# Side-chain edits to a minibinder against a DUF2236 protein

A tyrosine stood out as the only aromatic residue in the binding site of the target, a DUF2236 domain-containing protein from Actinomycetota. It lay on a largely helical surface where arginines mingled with alanines and larger aliphatic side chains. The binder was a 65-residue protein of three helices.

Target sequence: MEHVATAHELTHATIRPWRDPVVDGRGHDPRSVYAERYWLSVIGPTATLIMRRFADEFDHAPDGFVIDLAHTATTMGLSYTKGQHSPFGKALHRCVMFGLAQPTPDGFTVRRILPNVAQRHLSRLPDDVQQSHYDWARRTIRLDRRQIEQQLIRLGVTPGAAARASEAAALAL

Starting binder sequence: SEEEEAQAQAKEDMDAIVKKLAPIFDDEDRAALQKLREKYADNPADNMGDLVFNLLVLVEDLEER

Predicted starting complex, target first:
Amino acid sequence: MEHVATAHELTHATIRPWRDPVVDGRGHDPRSVYAERYWLSVIGPTATLIMRRFADEFDHAPDGFVIDLAHTATTMGLSYTKGQHSPFGKALHRCVMFGLAQPTPDGFTVRRILPNVAQRHLSRLPDDVQQSHYDWARRTIRLDRRQIEQQLIRLGVTPGAAARASEAAALAL
Amino acid sequence: SEEEEAQAQAKEDMDAIVKKLAPIFDDEDRAALQKLREKYADNPADNMGDLVFNLLVLVEDLEER
């Protein structure tokens, strides 16, 4: 075996689940409102649709599945005549670029559950989208005062400041 | 006054927390941190909770990388 074919040379790709116990336990289904509101604005509509389609397929094939790349692109209204440089191929690359997929010799490992959108990506979005994400985070992240305090201490904050800050955060909830 | 003391203490705590956390972030994440600090600086005692929430989100983002 002298060479492993690159993704752009494949006609078929094997799509396997990217197992990440932390993200899988607390992240977001690609079909969720969270993904539509926040991941869509970061990775764009094509990459978002790809992740949603793969989530649908993982429901029926949880250990993985094979796609015909050109056929799959066509079912999404996209060309694949230039392989990885086609719109579908570029969108797969965006999934890799943003940590939602990893290339393998025969395809990709792909997240079934998406992490939170990183703050560095959120900070580039319009202010109302950023505020919406903050409001979502306040309603859904479940930390009590002790957990907040322990996290601040772990990060090197003095015990006094951590205690006061965690109390303020608990009152705001 | 009691209110003035609470605001002063919260400002000290905000500044200390941001200063302690800033070195663990890269330039893009530090820029996000500075925006959060500026957003909540005017009323630090009232805004400490919101700052802490956003900081913990930022830390979680870092640890997922």

All structures and effects on binding described here were computed by a model that predicts a complex and scores its interface; none was measured. Each mutant was made from, and compared with, the best design up to that point, called the reference.

## 1. N54D

Binder N54, in helix 3, rested against target Y134 and was changed to aspartate. The mutant scored above the starting design and became the reference. D54 kept the tyrosine contact and added a salt bridge to target R138, so the gain probably came from supplying a complementary charge with little change of shape. Elsewhere, binder K35 paired with target D127 and binder L36 met target Y134, while binder D50 left that tyrosine to lie against target R138.

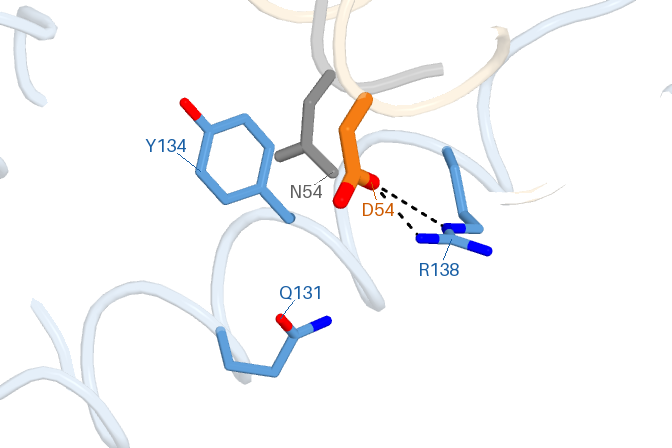
N54D with target Q131, Y134 and R138, showing the old side chain in gray, the new one in orange and target residues in blue. Here and below, any dashes link polar atoms that lie close in one sampled model; the discussion ignores those that don't recur across predictions.

## 2. D13L, L36E and D54W

Binder D13, in helix 1, formed a salt bridge with target R164, and L36, in helix 2, touched target Y134. Both were replaced, along with binder D54, the partner of target R138. Predicted affinity fell sharply, and the model could no longer place the binder with confidence. Lost charge pairs, a charge beside the aromatic ring or the bulk of tryptophan could each have contributed.

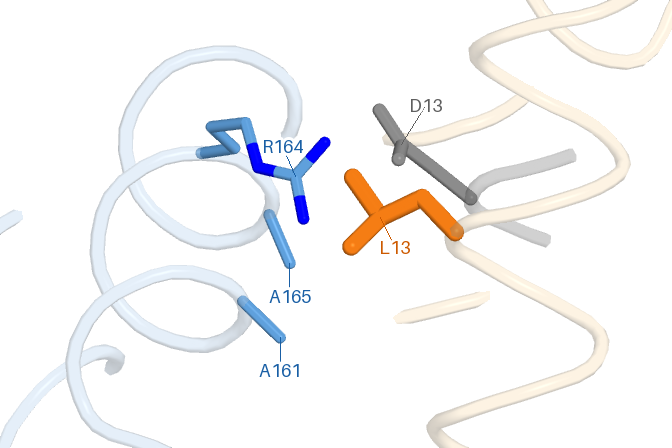
D13L with target A161, R164 and A165.

## 3. E60D

Binder E60, in helix 3, only grazed target I141 and was shortened to aspartate. The mutant scored level with the reference and was not kept. D60 formed a salt bridge with target R26, showing that an added charge pair need not improve the prediction.

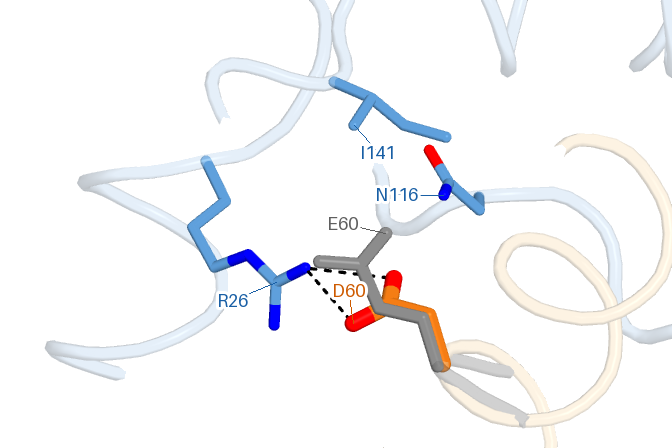
E60D with target R26, N116 and I141.

## 4. D13Q, L36Q and E63D

Glutamine replaced both binder D13, paired with target R164, and binder L36, next to target Y134. In helix 3, binder E63, paired with target R154, was shortened. This mutant was a poorer predicted binder. D63 preserved its salt bridge and Q36 still touched the tyrosine, whereas Q13 lay against its arginine without a charge pair. Either that loss or the added polarity at position 36 might have been responsible.

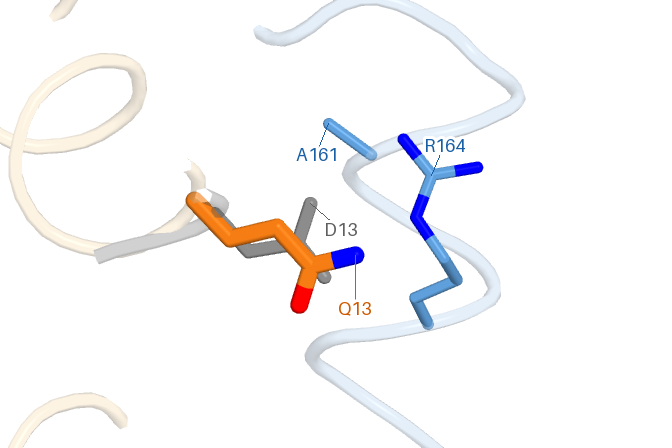
D13Q with target A161 and R164.

## 5. V57Q

Binder V57, in helix 3, nestled against target Y134, A137 and R138 before its exchange for glutamine. The mutant was far inferior by the score. Q57 gave up those contacts for a hydrogen bond to target N116, and binder F53 lost touch with target I148. The polar bond apparently could not substitute for compact, nonpolar packing.

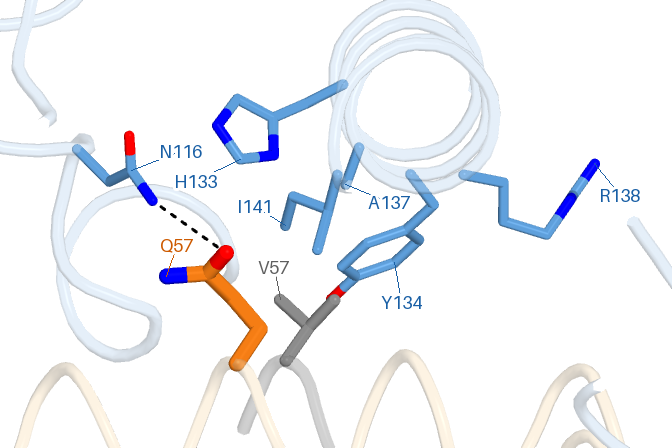
V57Q with target N116, Y134, A137 and R138.

## 6. L36Q

Binder L36, which leaned on target Y134, was now changed to glutamine alone. Predicted affinity fell. Q36 still reached the ring, although binder D50 no longer packed against target R138. Leucine was probably the better partner for an aromatic surface, and this edit could have accounted for the decline of mutant 4.

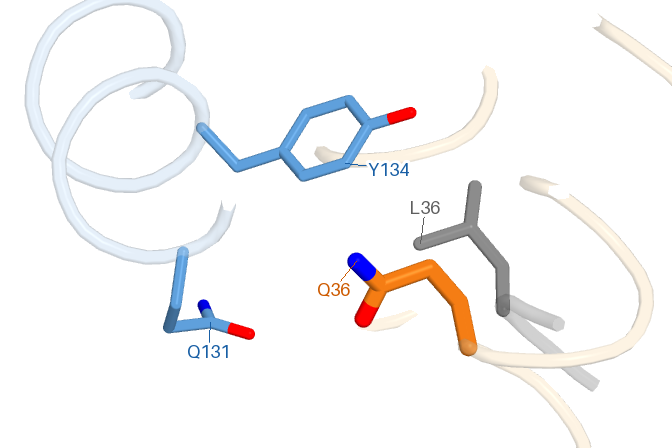
L36Q with target Q131 and Y134.

## 7. D13E, I17V and K20R

Three conservative edits were combined in binder helix 1, where D13 contacted target A161 and R164, I17 touched target V157, and K20 touched target G156. The mutant scored far below the reference and yielded no reliable bound structure. Since every charge was preserved, side-chain length or shape presumably mattered, though no single edit could be blamed.

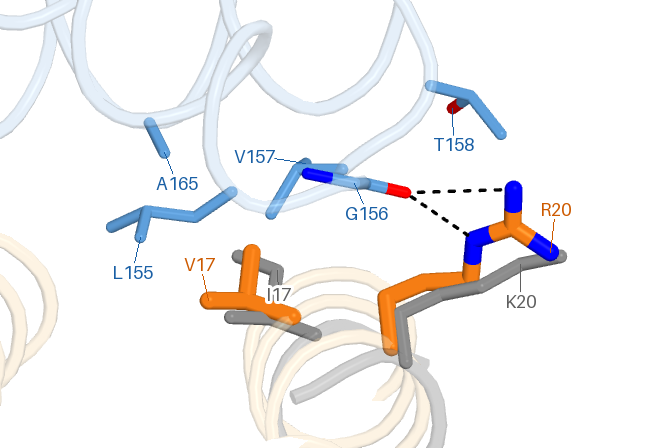
K20R and I17V with target L155, G156, V157 and T158.

## 8. D50E, V57L and E63R

In binder helix 3, D50 paired with target R138, V57 sat against target Y134, A137 and R138, and E63 paired with target R154. The edits lengthened the first two and reversed the charge of the third. The result was a much poorer predicted binder, with an uncertain position on the target. Crowding near target R138 and repulsion from target R154 were both plausible causes.

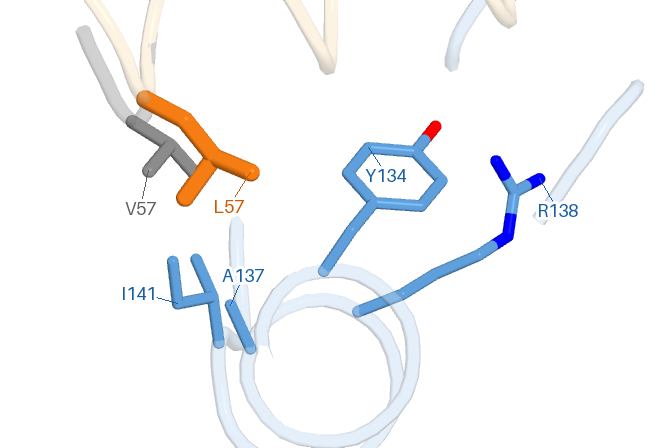
V57L with target Y134, A137, R138 and I141.

## 9. K20I, K39F and L58N

One edit fell in each binder helix: K20 had touched target G156, K39 had hydrogen-bonded to target Q131, and L58 had lain against target Q119. Predicted affinity dropped steeply, and no dependable complex emerged. The loss of a hydrogen-bond donor at position 39 or of nonpolar surface at 58 may have mattered, but the effects were not separable.

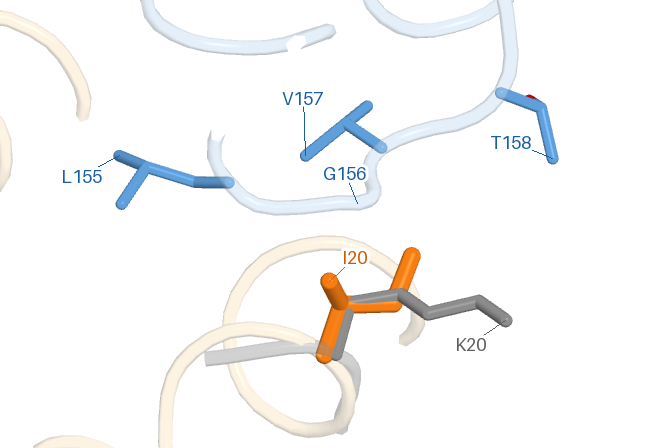
K20I, laid onto the earlier design's pose, with target L155, G156, V157 and T158.

## 10. D13L

Binder D13, which touched target A161 and paired with target R164, became leucine with no accompanying edit. The mutant scored far below the reference and could not be confidently placed. This edit was therefore enough to reproduce the outcome of mutant 2. Because uncharged glutamine had preserved a bound structure in mutant 4, the position seemed to need polarity or a suitable shape, beyond any benefit of charge.

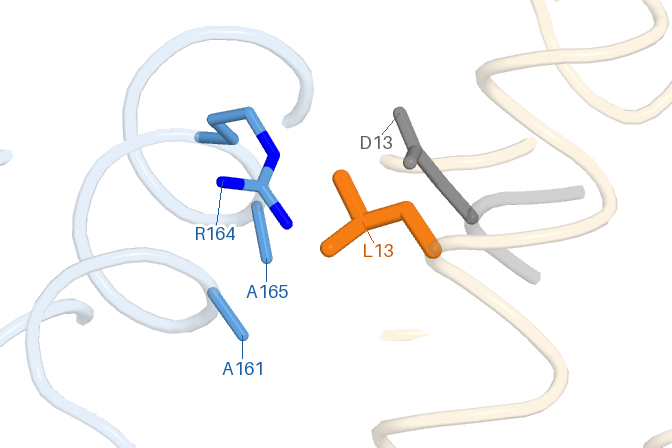
D13L with target A161, R164 and A165.

## 11. L56D

Aspartate replaced binder L56, which projected from helix 3 onto target I148. By the score, the mutant was greatly inferior, and its binding mode was unresolved. A carboxylate at this hydrophobic contact would probably have shed water with little compensation.

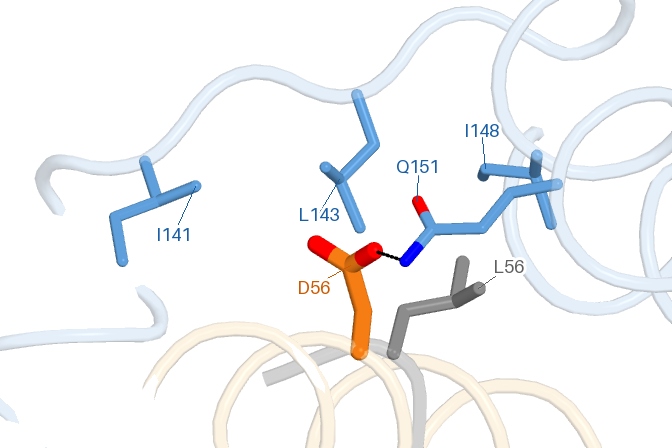
L56D with target I141, L143, I148 and Q151.

## 12. G49N

Binder G49, in helix 3, made only glancing contact with target A168, A169 and A172 and was changed to asparagine. Predicted affinity fell a long way, leaving no trustworthy arrangement of the chains. Glycine probably allowed the helices to approach closely, so its sparse contacts did not imply spare room.

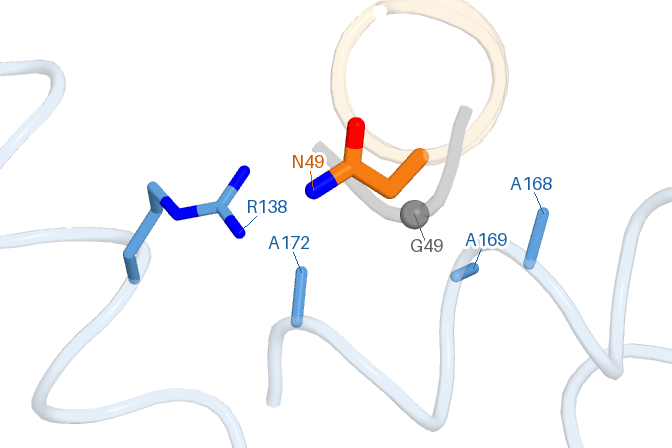
G49N with target R138, A168, A169 and A172.

## 13. F53L

Binder F53, in helix 3, lay among target R138, I141, I148, A169 and L173 and was reduced to leucine. The mutant was a better predicted binder and became the reference. L53 lost target I148, gained target A172 and retained the other neighbours. The smaller, still hydrophobic side chain may have fitted more comfortably against the alanine-rich target helix.

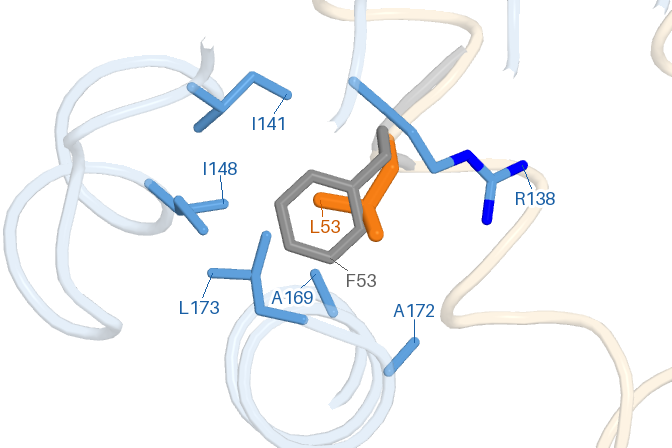
F53L with target R138, I141, I148, A169, A172 and L173.

## 14. Y40A, L53V and D54I

All three edited binder residues had engaged target R138: Y40, in helix 2, through a hydrogen bond, L53 through packing and D54 through a salt bridge. The mutant scored below the reference. A40 had no persistent contact, V53 exchanged target I141 and A172 for Y134, and I54 kept only that tyrosine. Binder K35, L36 and K39 also lost contacts, while binder E28 and D29 paired with target R120. Weaker polar engagement of target R138 was a likely, though unisolated, cause.

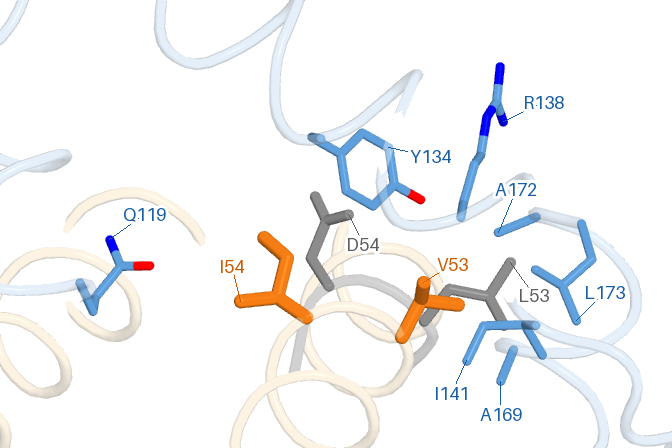
L53V and D54I with target Y134, R138, I141, A169, A172 and L173.

## 15. K20A

Binder K20, lying against target loop residues G156 and V157, was trimmed to alanine. Predicted affinity was essentially unchanged, and the reference stood. A20 maintained the same contacts, and binder V52 gained one with target L152. The outer, charged part of the lysine thus appeared dispensable.

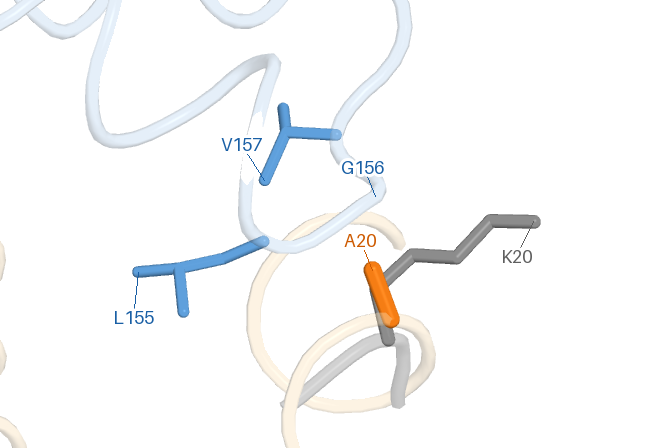
K20A with target L155, G156 and V157.

## 16. Q9V

Valine replaced binder Q9, which met target R164 from helix 1. The mutant scored about the same as the reference and was set aside. V9 touched the same arginine, suggesting that this contact did not depend on the amide.

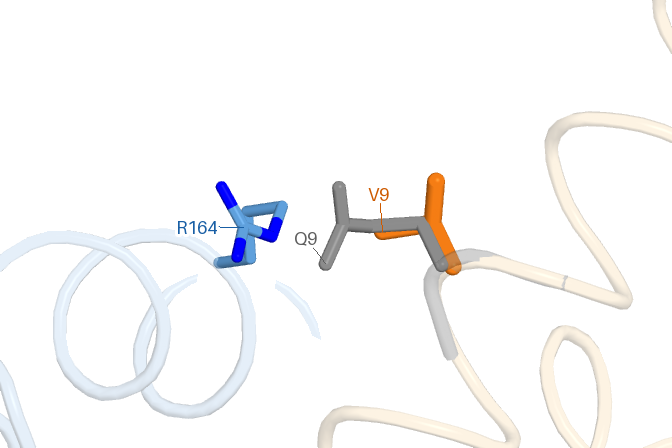
Q9V with target R164.

## 17. E28K

Binder E28, in helix 2, rested on target R120 before its charge was reversed. The mutant was neither superior nor inferior by the score and was not retained. K28 made no lasting contact with the target, so the glutamate had probably contributed little.

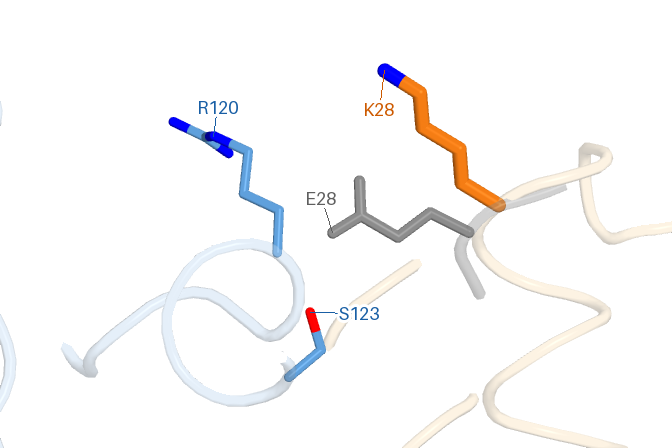
E28K with target R120 and S123.

## 18. K20A, E28L and L58W

These edits replaced binder K20, beside target G156 and V157, binder E28, beside target R120, and binder L58, beside target Q119. Predicted affinity rose, and all three entered the reference. A20 and L28 kept their neighbours, while W58 retained target Q119 and also packed against and hydrogen-bonded to target Y134. Binder D26 and D29 gained salt bridges to target R120. The indole, with its broad face and hydrogen-bond donor, offered a plausible explanation. However, although K20A alone had been neutral, L58W was never separated from E28L.

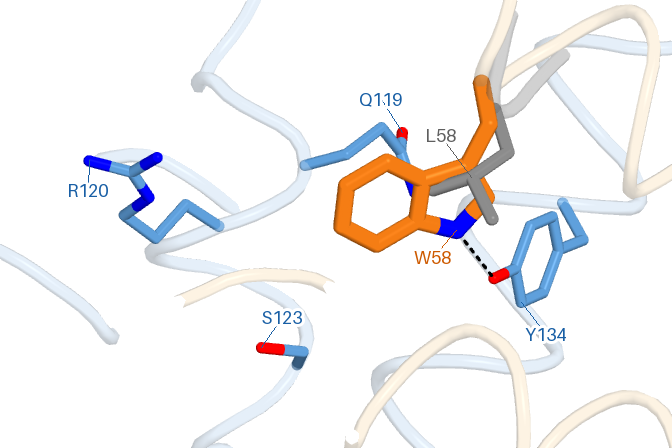
L58W with target Q119, R120, S123 and Y134.

## 19. I17V, A20M and L53D

Binder I17 and A20, both touching target V157, were edited together with binder L53, which contacted target R138, A169, A172 and L173. The mutant scored far below the reference, and its docking was uncertain. A charge in the largely nonpolar surroundings of position 53 was the likeliest cause, although I17V had also been present in the much poorer mutant 7.

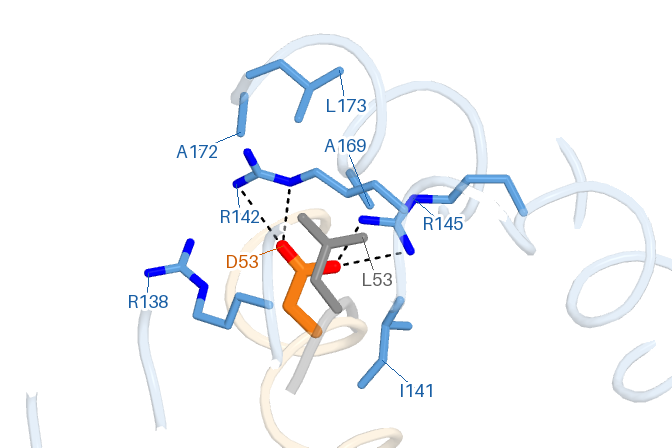
L53D with target R138, I141, A169, A172 and L173.

## The best design and the preferences of the site

Mutant 18 was the best design overall. It carried K20A, E28L, F53L, N54D and L58W, and scored far above the starting design with a confidently predicted interface.

Final binder sequence: SEEEEAQAQAKEDMDAIVKALAPIFDDLDRAALQKLREKYADNPADNMGDLVLDLLVWVEDLEER

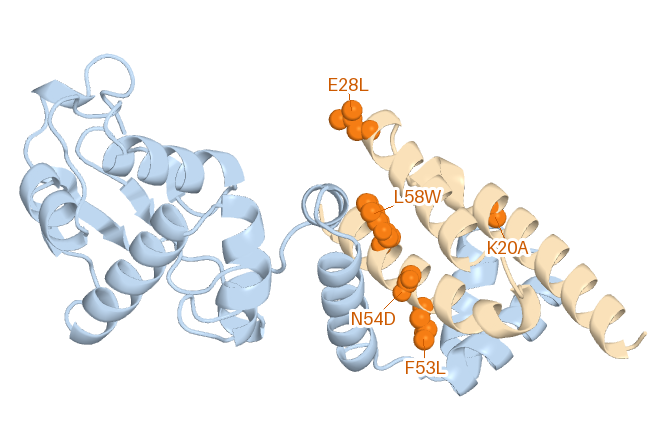
The final complex, with the target in pale blue, the binder in pale orange and side chains that differ from the start as orange spheres.

The predictions favored an interface carried by binder helix 3, with closely fitted nonpolar residues: glycine at 49, leucine at 53 and 56, and valine at 57. Beside this core, they favored aspartate at binder position 54, joining D50 against target R138, and leucine at 36 against target Y134. Tryptophan at 58 also reached that tyrosine, though its support came from a combined mutant. In helix 1, the best designs kept aspartate at 13 opposite target R164, whereas binder positions 9, 20, 28 and 60 tolerated the single edits tried.

The predictions most clearly disfavored polar replacements at binder positions 36, 56 and 57, added bulk at 49 and leucine at 13. Overall, they favored hydrophobic side chains sized to the available space, flanked by acidic ones facing target R138 and R164.